# Tuning a minibinder against a MarR-type protein

The target is an HTH marR-type domain-containing protein from Actinocatenispora, possibly just one domain of it: MALTPEIGDEVIAAVEEAGRVFSERFGSGVQSRDSHLSATQLRVLEAIEEYEAPVVSTLAATLDMGMPSVSRVCDRLEASGWVARQPVDDDRRLIEITLTARGRRLLGDVRRQRRKLIGEVMARMPATQQQALRRGLVAFAAAAGTSIRVSGRSRPA

The starting binder has 70 residues: DERRRRRRLLRRLFRAIARYLARLFLRAYRRSRADDDDDEDGRALFRLYRWFVRQFARLYREFRRRLRRR

The site includes the target's Glu50, Tyr51 and Glu52, a helical stretch around Ala61, and acidic residues at Asp64, Asp90, Asp91 and Glu96. The binder meets it with two arginine-rich helices. All structures and binding effects here are computed rather than measured, and they may be mistaken.

Step 1. The variant with Phe14 to Trp and Tyr49 to Ala is predicted to be a weaker binder than the starting design. Trp14 still rests against target Tyr51 and adds a hydrogen bond to its backbone. Ala49, however, lacks the hydroxyl for the tyrosine's bonds to target Ser57 and Thr58, and the binder shifts. Either substitution could be responsible.

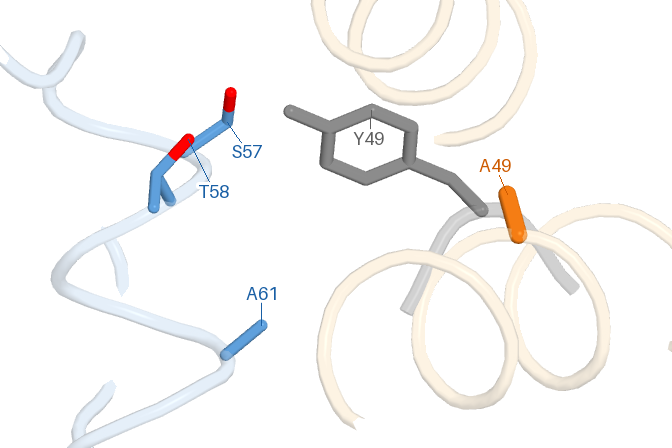
Tyr49 to Ala near target Ser57, Thr58 and Ala61, with the old side chain gray, the new one orange and the target blue. Here and below, any dashes link polar atoms that lie close in one sampled model; the text counts only contacts that most of the models share.

Step 2. With Arg23 to Tyr, Arg54 to Lys and Arg69 to Tyr in place, predicted binding falls. Arg23 had a salt bridge to target Asp90, which tyrosine cannot form. Arg54 bonded to the backbone of target Ala61, while Arg69 had no lasting contact. The variant cannot be placed reliably, so its contacts are unknown.

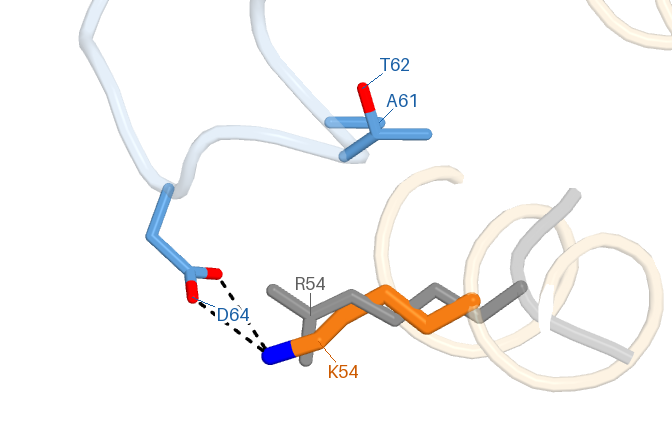
Arg54 to Lys near target Ala61, Thr62 and Asp64.

Step 3. Tyr49 to Glu, Arg50 to His and Arg61 to Gln together produce much looser predicted binding, with no dependable binding position. The original second-helix residues engaged target Ser57, Asp64 and Glu50, respectively. Losing positive charge and adding negative charge probably suits this acidic site poorly.

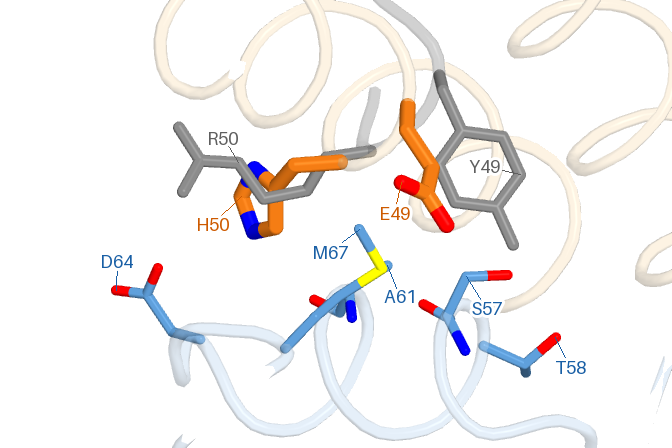
Tyr49 to Glu and Arg50 to His, overlaid on the earlier pose, near target Ser57, Thr58 and Asp64.

Step 4. The predicted affinity of the variant with Tyr49 to Trp, Arg50 to Leu and Arg61 to Glu comes out far behind. Its placement is uncertain, but leucine cannot pair with target Asp64, and Glu61 might be repelled by target Glu50.

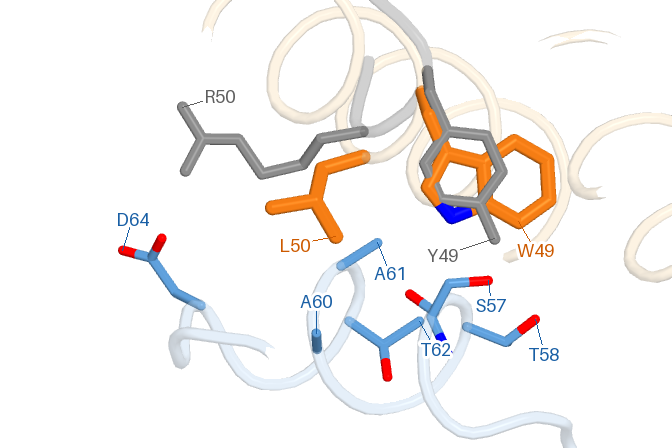
Arg50 to Leu and Tyr49 to Trp, overlaid on the earlier pose, near target Ser57, Ala61 and Asp64.

Step 5. Phe46 to Met with Arg61 to Glu gives a weaker predicted binder, again without a clear pose. Phe46 lay against target Ala60, and Arg61 hydrogen-bonded to target Tyr51. Repulsion from target Glu50 is plausible, though losing the ring could also matter.

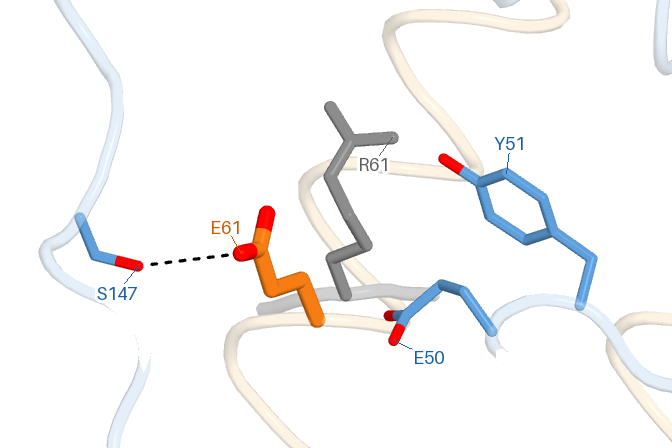
Arg61 to Glu near target Glu50 and Tyr51.

Step 6. With Arg54 to Leu and Arg61 to Val in place, predicted binding rises. Leu54 trades a hydrogen bond to the backbone of target Ala61 for packing against target Thr62, and binder Arg50 picks up that backbone bond. Val61 only grazes target Glu50 and Tyr51. Nonpolar side chains may be easier to bury here, though neither substitution is tested alone. Both carry forward.

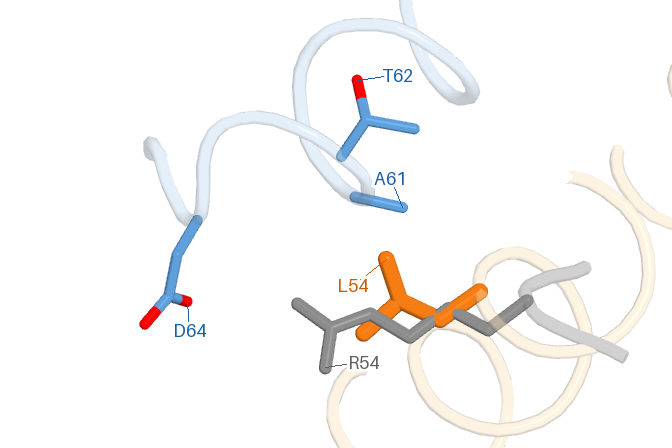
Arg54 to Leu near target Ala61, Thr62 and Asp64.

Step 7. Arg11 to Gln and Arg50 to Lys produce looser predicted binding than the best design so far. Gln11 reduces the salt bridge with target Glu52 to a neutral hydrogen bond. Lys50 still pairs with target Asp64 but loses the bond to the backbone of target Ala61. Arginine's broad, branched tip may be better at serving both partners.

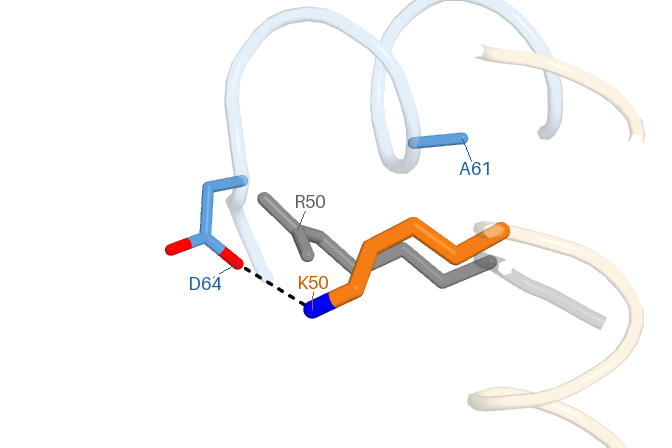
Arg50 to Lys near target Ala61 and Asp64.

Step 8. The predicted affinity of the Ala57 to His variant comes out far behind. Ala57, on the second helix, sits against target Tyr51, and with histidine there the binder finds no convincing position. This lone substitution suggests there is too little room for a ring.

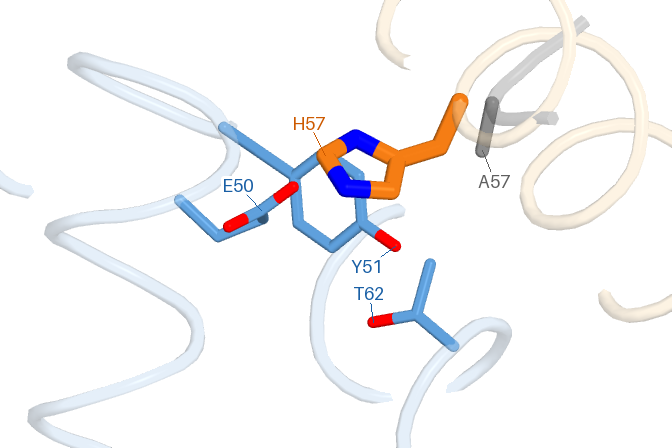
Ala57 to His, overlaid on the earlier pose, near target Glu50, Tyr51 and Thr62.

Step 9. The variant with Ala18 to Met, Arg23 to Phe and Phe46 to Tyr is a weaker predicted binder. Met18, like the alanine, just brushes target Thr58. Phe23 gives up contact with target Asp91 and Leu94 and only skims target Arg93. Tyr46 swaps packing against target Ala60 and Ala61 for hydrogen bonds to their backbone. The binder also shifts, which blurs the cause.

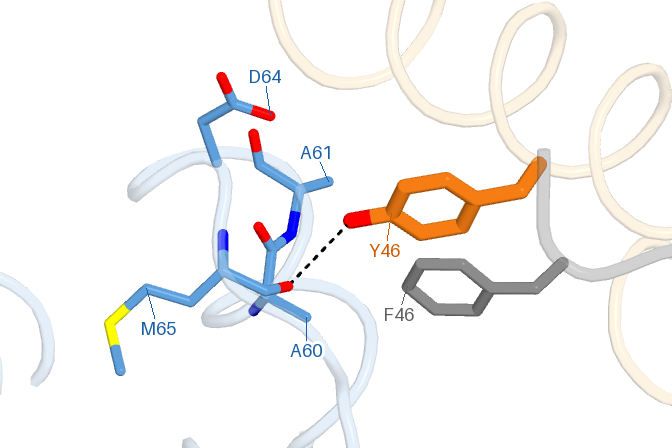
Phe46 to Tyr near target Ala60 and Ala61.

Step 10. With Arg15 to Tyr and Arg30 to Tyr in the first helix, predicted binding falls sharply and the pose becomes unreliable. Arg30 sat near the like charge of target Arg93, but Arg15 formed a salt bridge with target Glu96. Losing that bridge may outweigh any relief from repulsion.

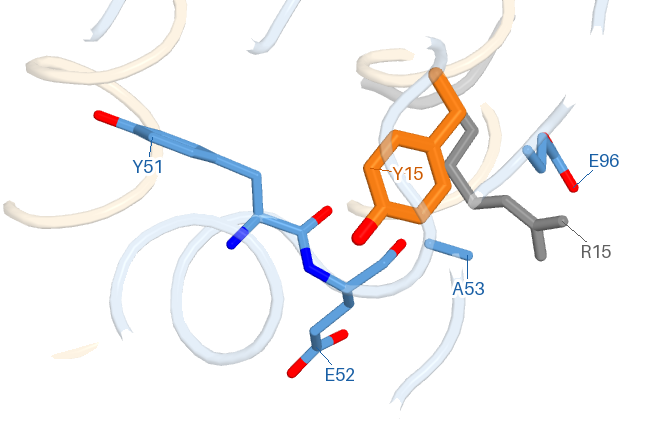
Arg15 to Tyr, overlaid on the earlier pose, near target Ala53 and Glu96.

Step 11. Arg64 to Lys produces tighter predicted binding. Lysine keeps both the salt bridge and the backbone hydrogen bond to target Glu50, while binder Arg7 replaces Arg11 in pairing with target Glu52. These similar contacts do not explain the gain. Lys64 carries forward.

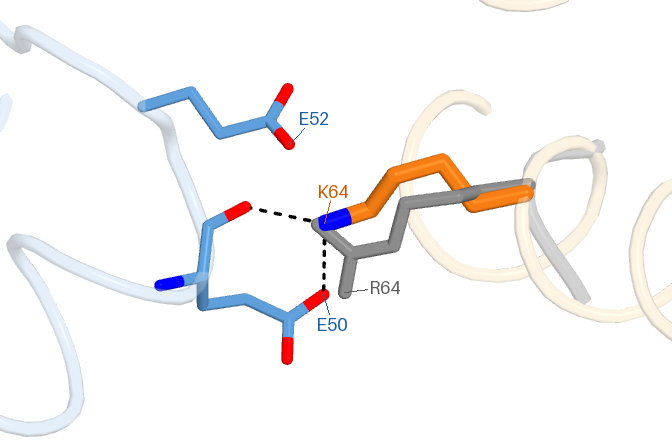
Arg64 to Lys, with the old binder overlaid on the new pose, near target Glu50 and Glu52.

Step 12. The predicted affinity of the variant with Arg7 to Leu, Asp41 to Glu and Phe56 to Asn comes out ahead. None of the new residues holds a lasting target contact. Arg7's bridge to target Glu52 returns to binder Arg11. The binder's Ala22 and Phe25 gain contact with target Val55 and Ser57, respectively, while its Leu26 and Phe46 lose contacts. The benefit seems indirect, and all three substitutions stay.

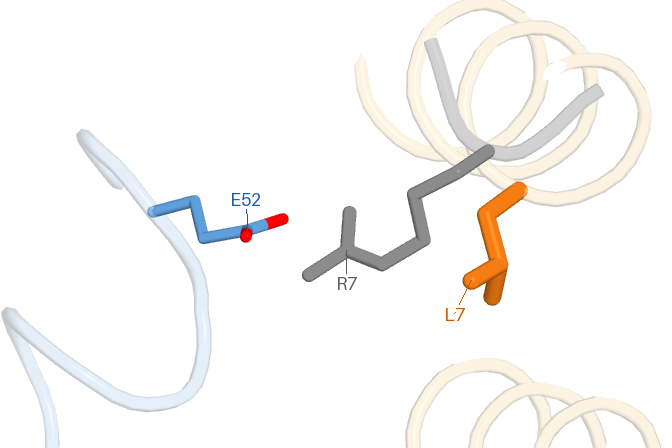
Arg7 to Leu near target Glu52.

Step 13. Arg47 to Gln with Ala57 to His gives a much weaker predicted binder that cannot be placed with confidence. Arg47 had no persistent contact, so crowding against target Tyr51 is the likelier cause, as in step 8.

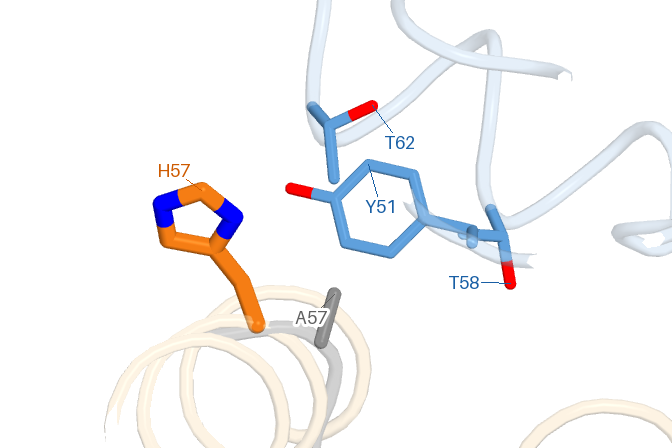
Ala57 to His, overlaid on the earlier pose, near target Tyr51, Thr58 and Thr62.

Step 14. With Asp36 to Gly in place, predicted binding falls steeply and no clear pose emerges. Asp36 lies in the loop between the helices without a steady target partner, so contacts offer no explanation. Glycine might make the loop too flexible.

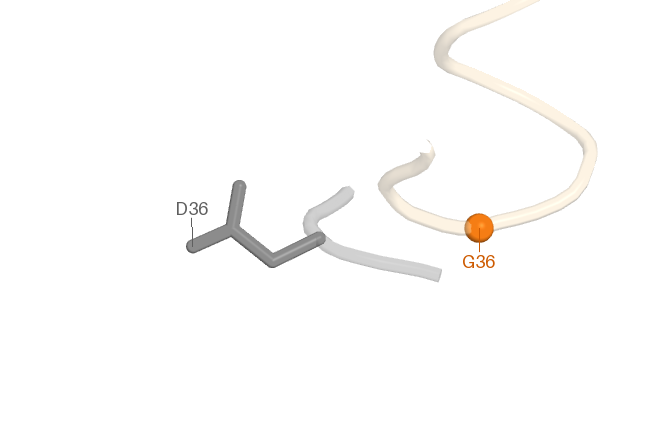
Asp36 to Gly, overlaid on the earlier pose, with no target residue close enough to draw.

Step 15. Arg19 to Ile and Arg50 to Gln produce much looser predicted binding. Ile19 still touches target Val88 but loses target Leu94 and the salt bridge to target Glu96. Gln50 keeps a hydrogen bond to target Asp64, without the charge pairing. Neutral contacts appear to be poor replacements for these bridges.

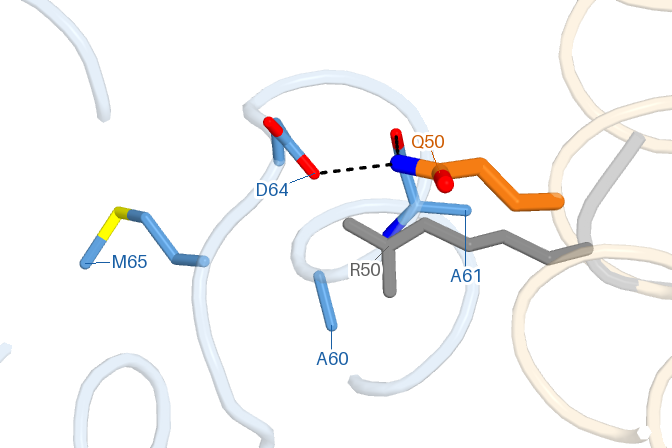
Arg50 to Gln near target Ala60, Ala61 and Asp64.

Step 16. The predicted affinity of the variant with Phe25 to Tyr, Leu54 to Met and Tyr60 to Phe comes out far behind. Tyr25 keeps target Met67 but exchanges target Ser57 for Ala61, and Met54 retains leucine's partners. Phe60, lacking the hydroxyl that bonded to target Glu52, also leaves target Tyr51. The binder shifts and its Lys64 loses the bridge to target Glu50. That hydroxyl may be an anchor, though it is not tested alone.

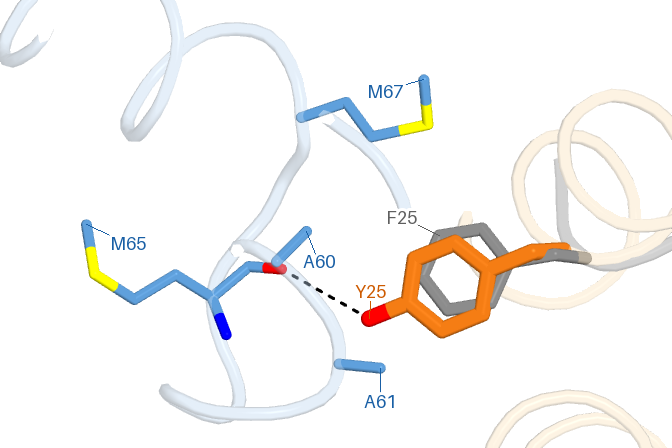
Phe25 to Tyr, with the old binder overlaid on the new pose, near target Ala61 and Met67.

Step 17. The variant with Arg23 to Lys and Ala57 to Val is a much weaker predicted binder. Lys23 bridges to target Asp90 instead of Asp91. Val57 still meets target Tyr51, but the binder moves and loses contact elsewhere. Extra bulk at position 57 could again be the cause, although the lysine may contribute.

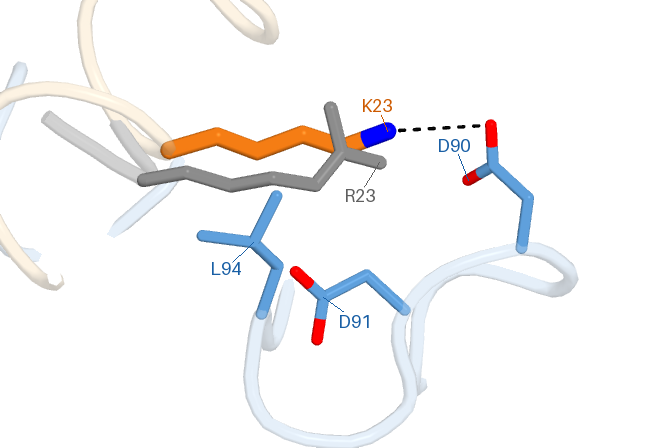
Arg23 to Lys near target Asp90, Asp91 and Leu94.

Step 18. With Ala22 to Gly and Val61 to Leu in place, predicted binding falls sharply. Gly22 has no methyl group to set against target Val55 and may loosen the helix. Leu61 keeps target Tyr51 but moves from target Glu50 to Glu52. In the shifted pose, the binder's Arg11 and Phe14 lose target Glu52 and Tyr51, respectively.

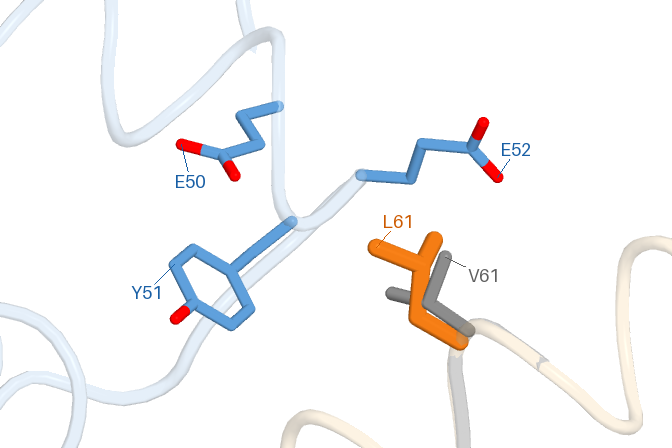
Val61 to Leu, with the old binder overlaid on the new pose, near target Glu50, Tyr51 and Glu52.

Step 19. Gln55 to Ser and Ala57 to His produce much looser predicted binding and no trustworthy pose. Gln55 had no lasting target contact, which again points to histidine crowding target Tyr51.

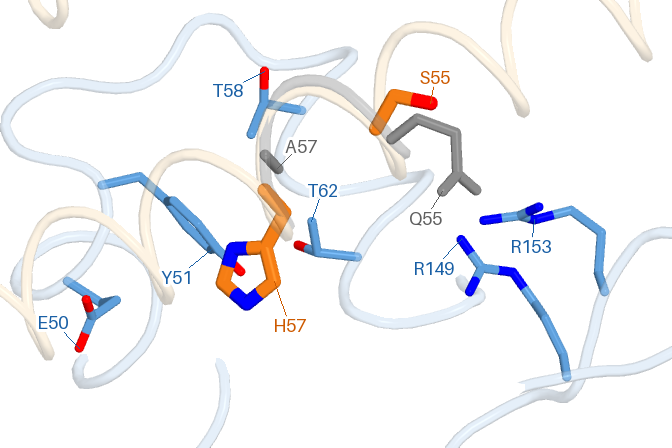
Ala57 to His and Gln55 to Ser, overlaid on the earlier pose, near target Glu50, Tyr51 and Thr62.

The best design overall comes from step 12 and carries Leu7, Glu41, Leu54, Asn56, Val61 and Lys64. It is predicted to bind far better than the start, with a confidently modelled interface.

Its sequence is: DERRRRLRLLRRLFRAIARYLARLFLRAYRRSRADDDDDEEGRALFRLYRWFVLQNARLYVEFKRRLRRR

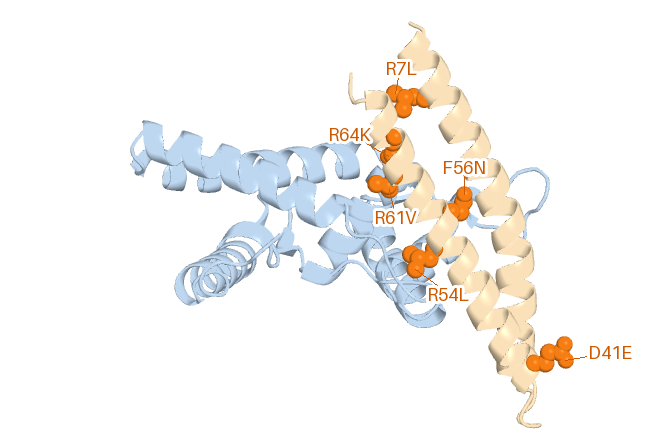
The final complex, with the target pale blue, the binder pale orange and the side chains changed from the start as orange spheres.

For this target, the predictions favor positive side chains facing its acidic residues. The binder's Arg11 pairs with target Glu52, Arg15 and Arg19 with Glu96, Arg23 with Asp91, Arg50 with Asp64, and Lys64 with Glu50.

Between those charges, they favor close, mostly nonpolar packing. The binder's Phe14, Ala57, Tyr60 and Val61 surround target Tyr51, with Tyr60 also bonding to target Glu52. Its Val53 and Leu54 cover target Ala61, its Ala22 meets target Val55, and its Phe25 and Tyr29 lie against target Met67.

The clearest substitutions to avoid are histidine at binder position 57 and glycine at loop position 36, each costly alone in the predictions. Evidence from combined substitutions is less certain, but it argues for keeping the bridging arginines, Ala22 and the Tyr60 hydroxyl, and against an acid at binder position 61.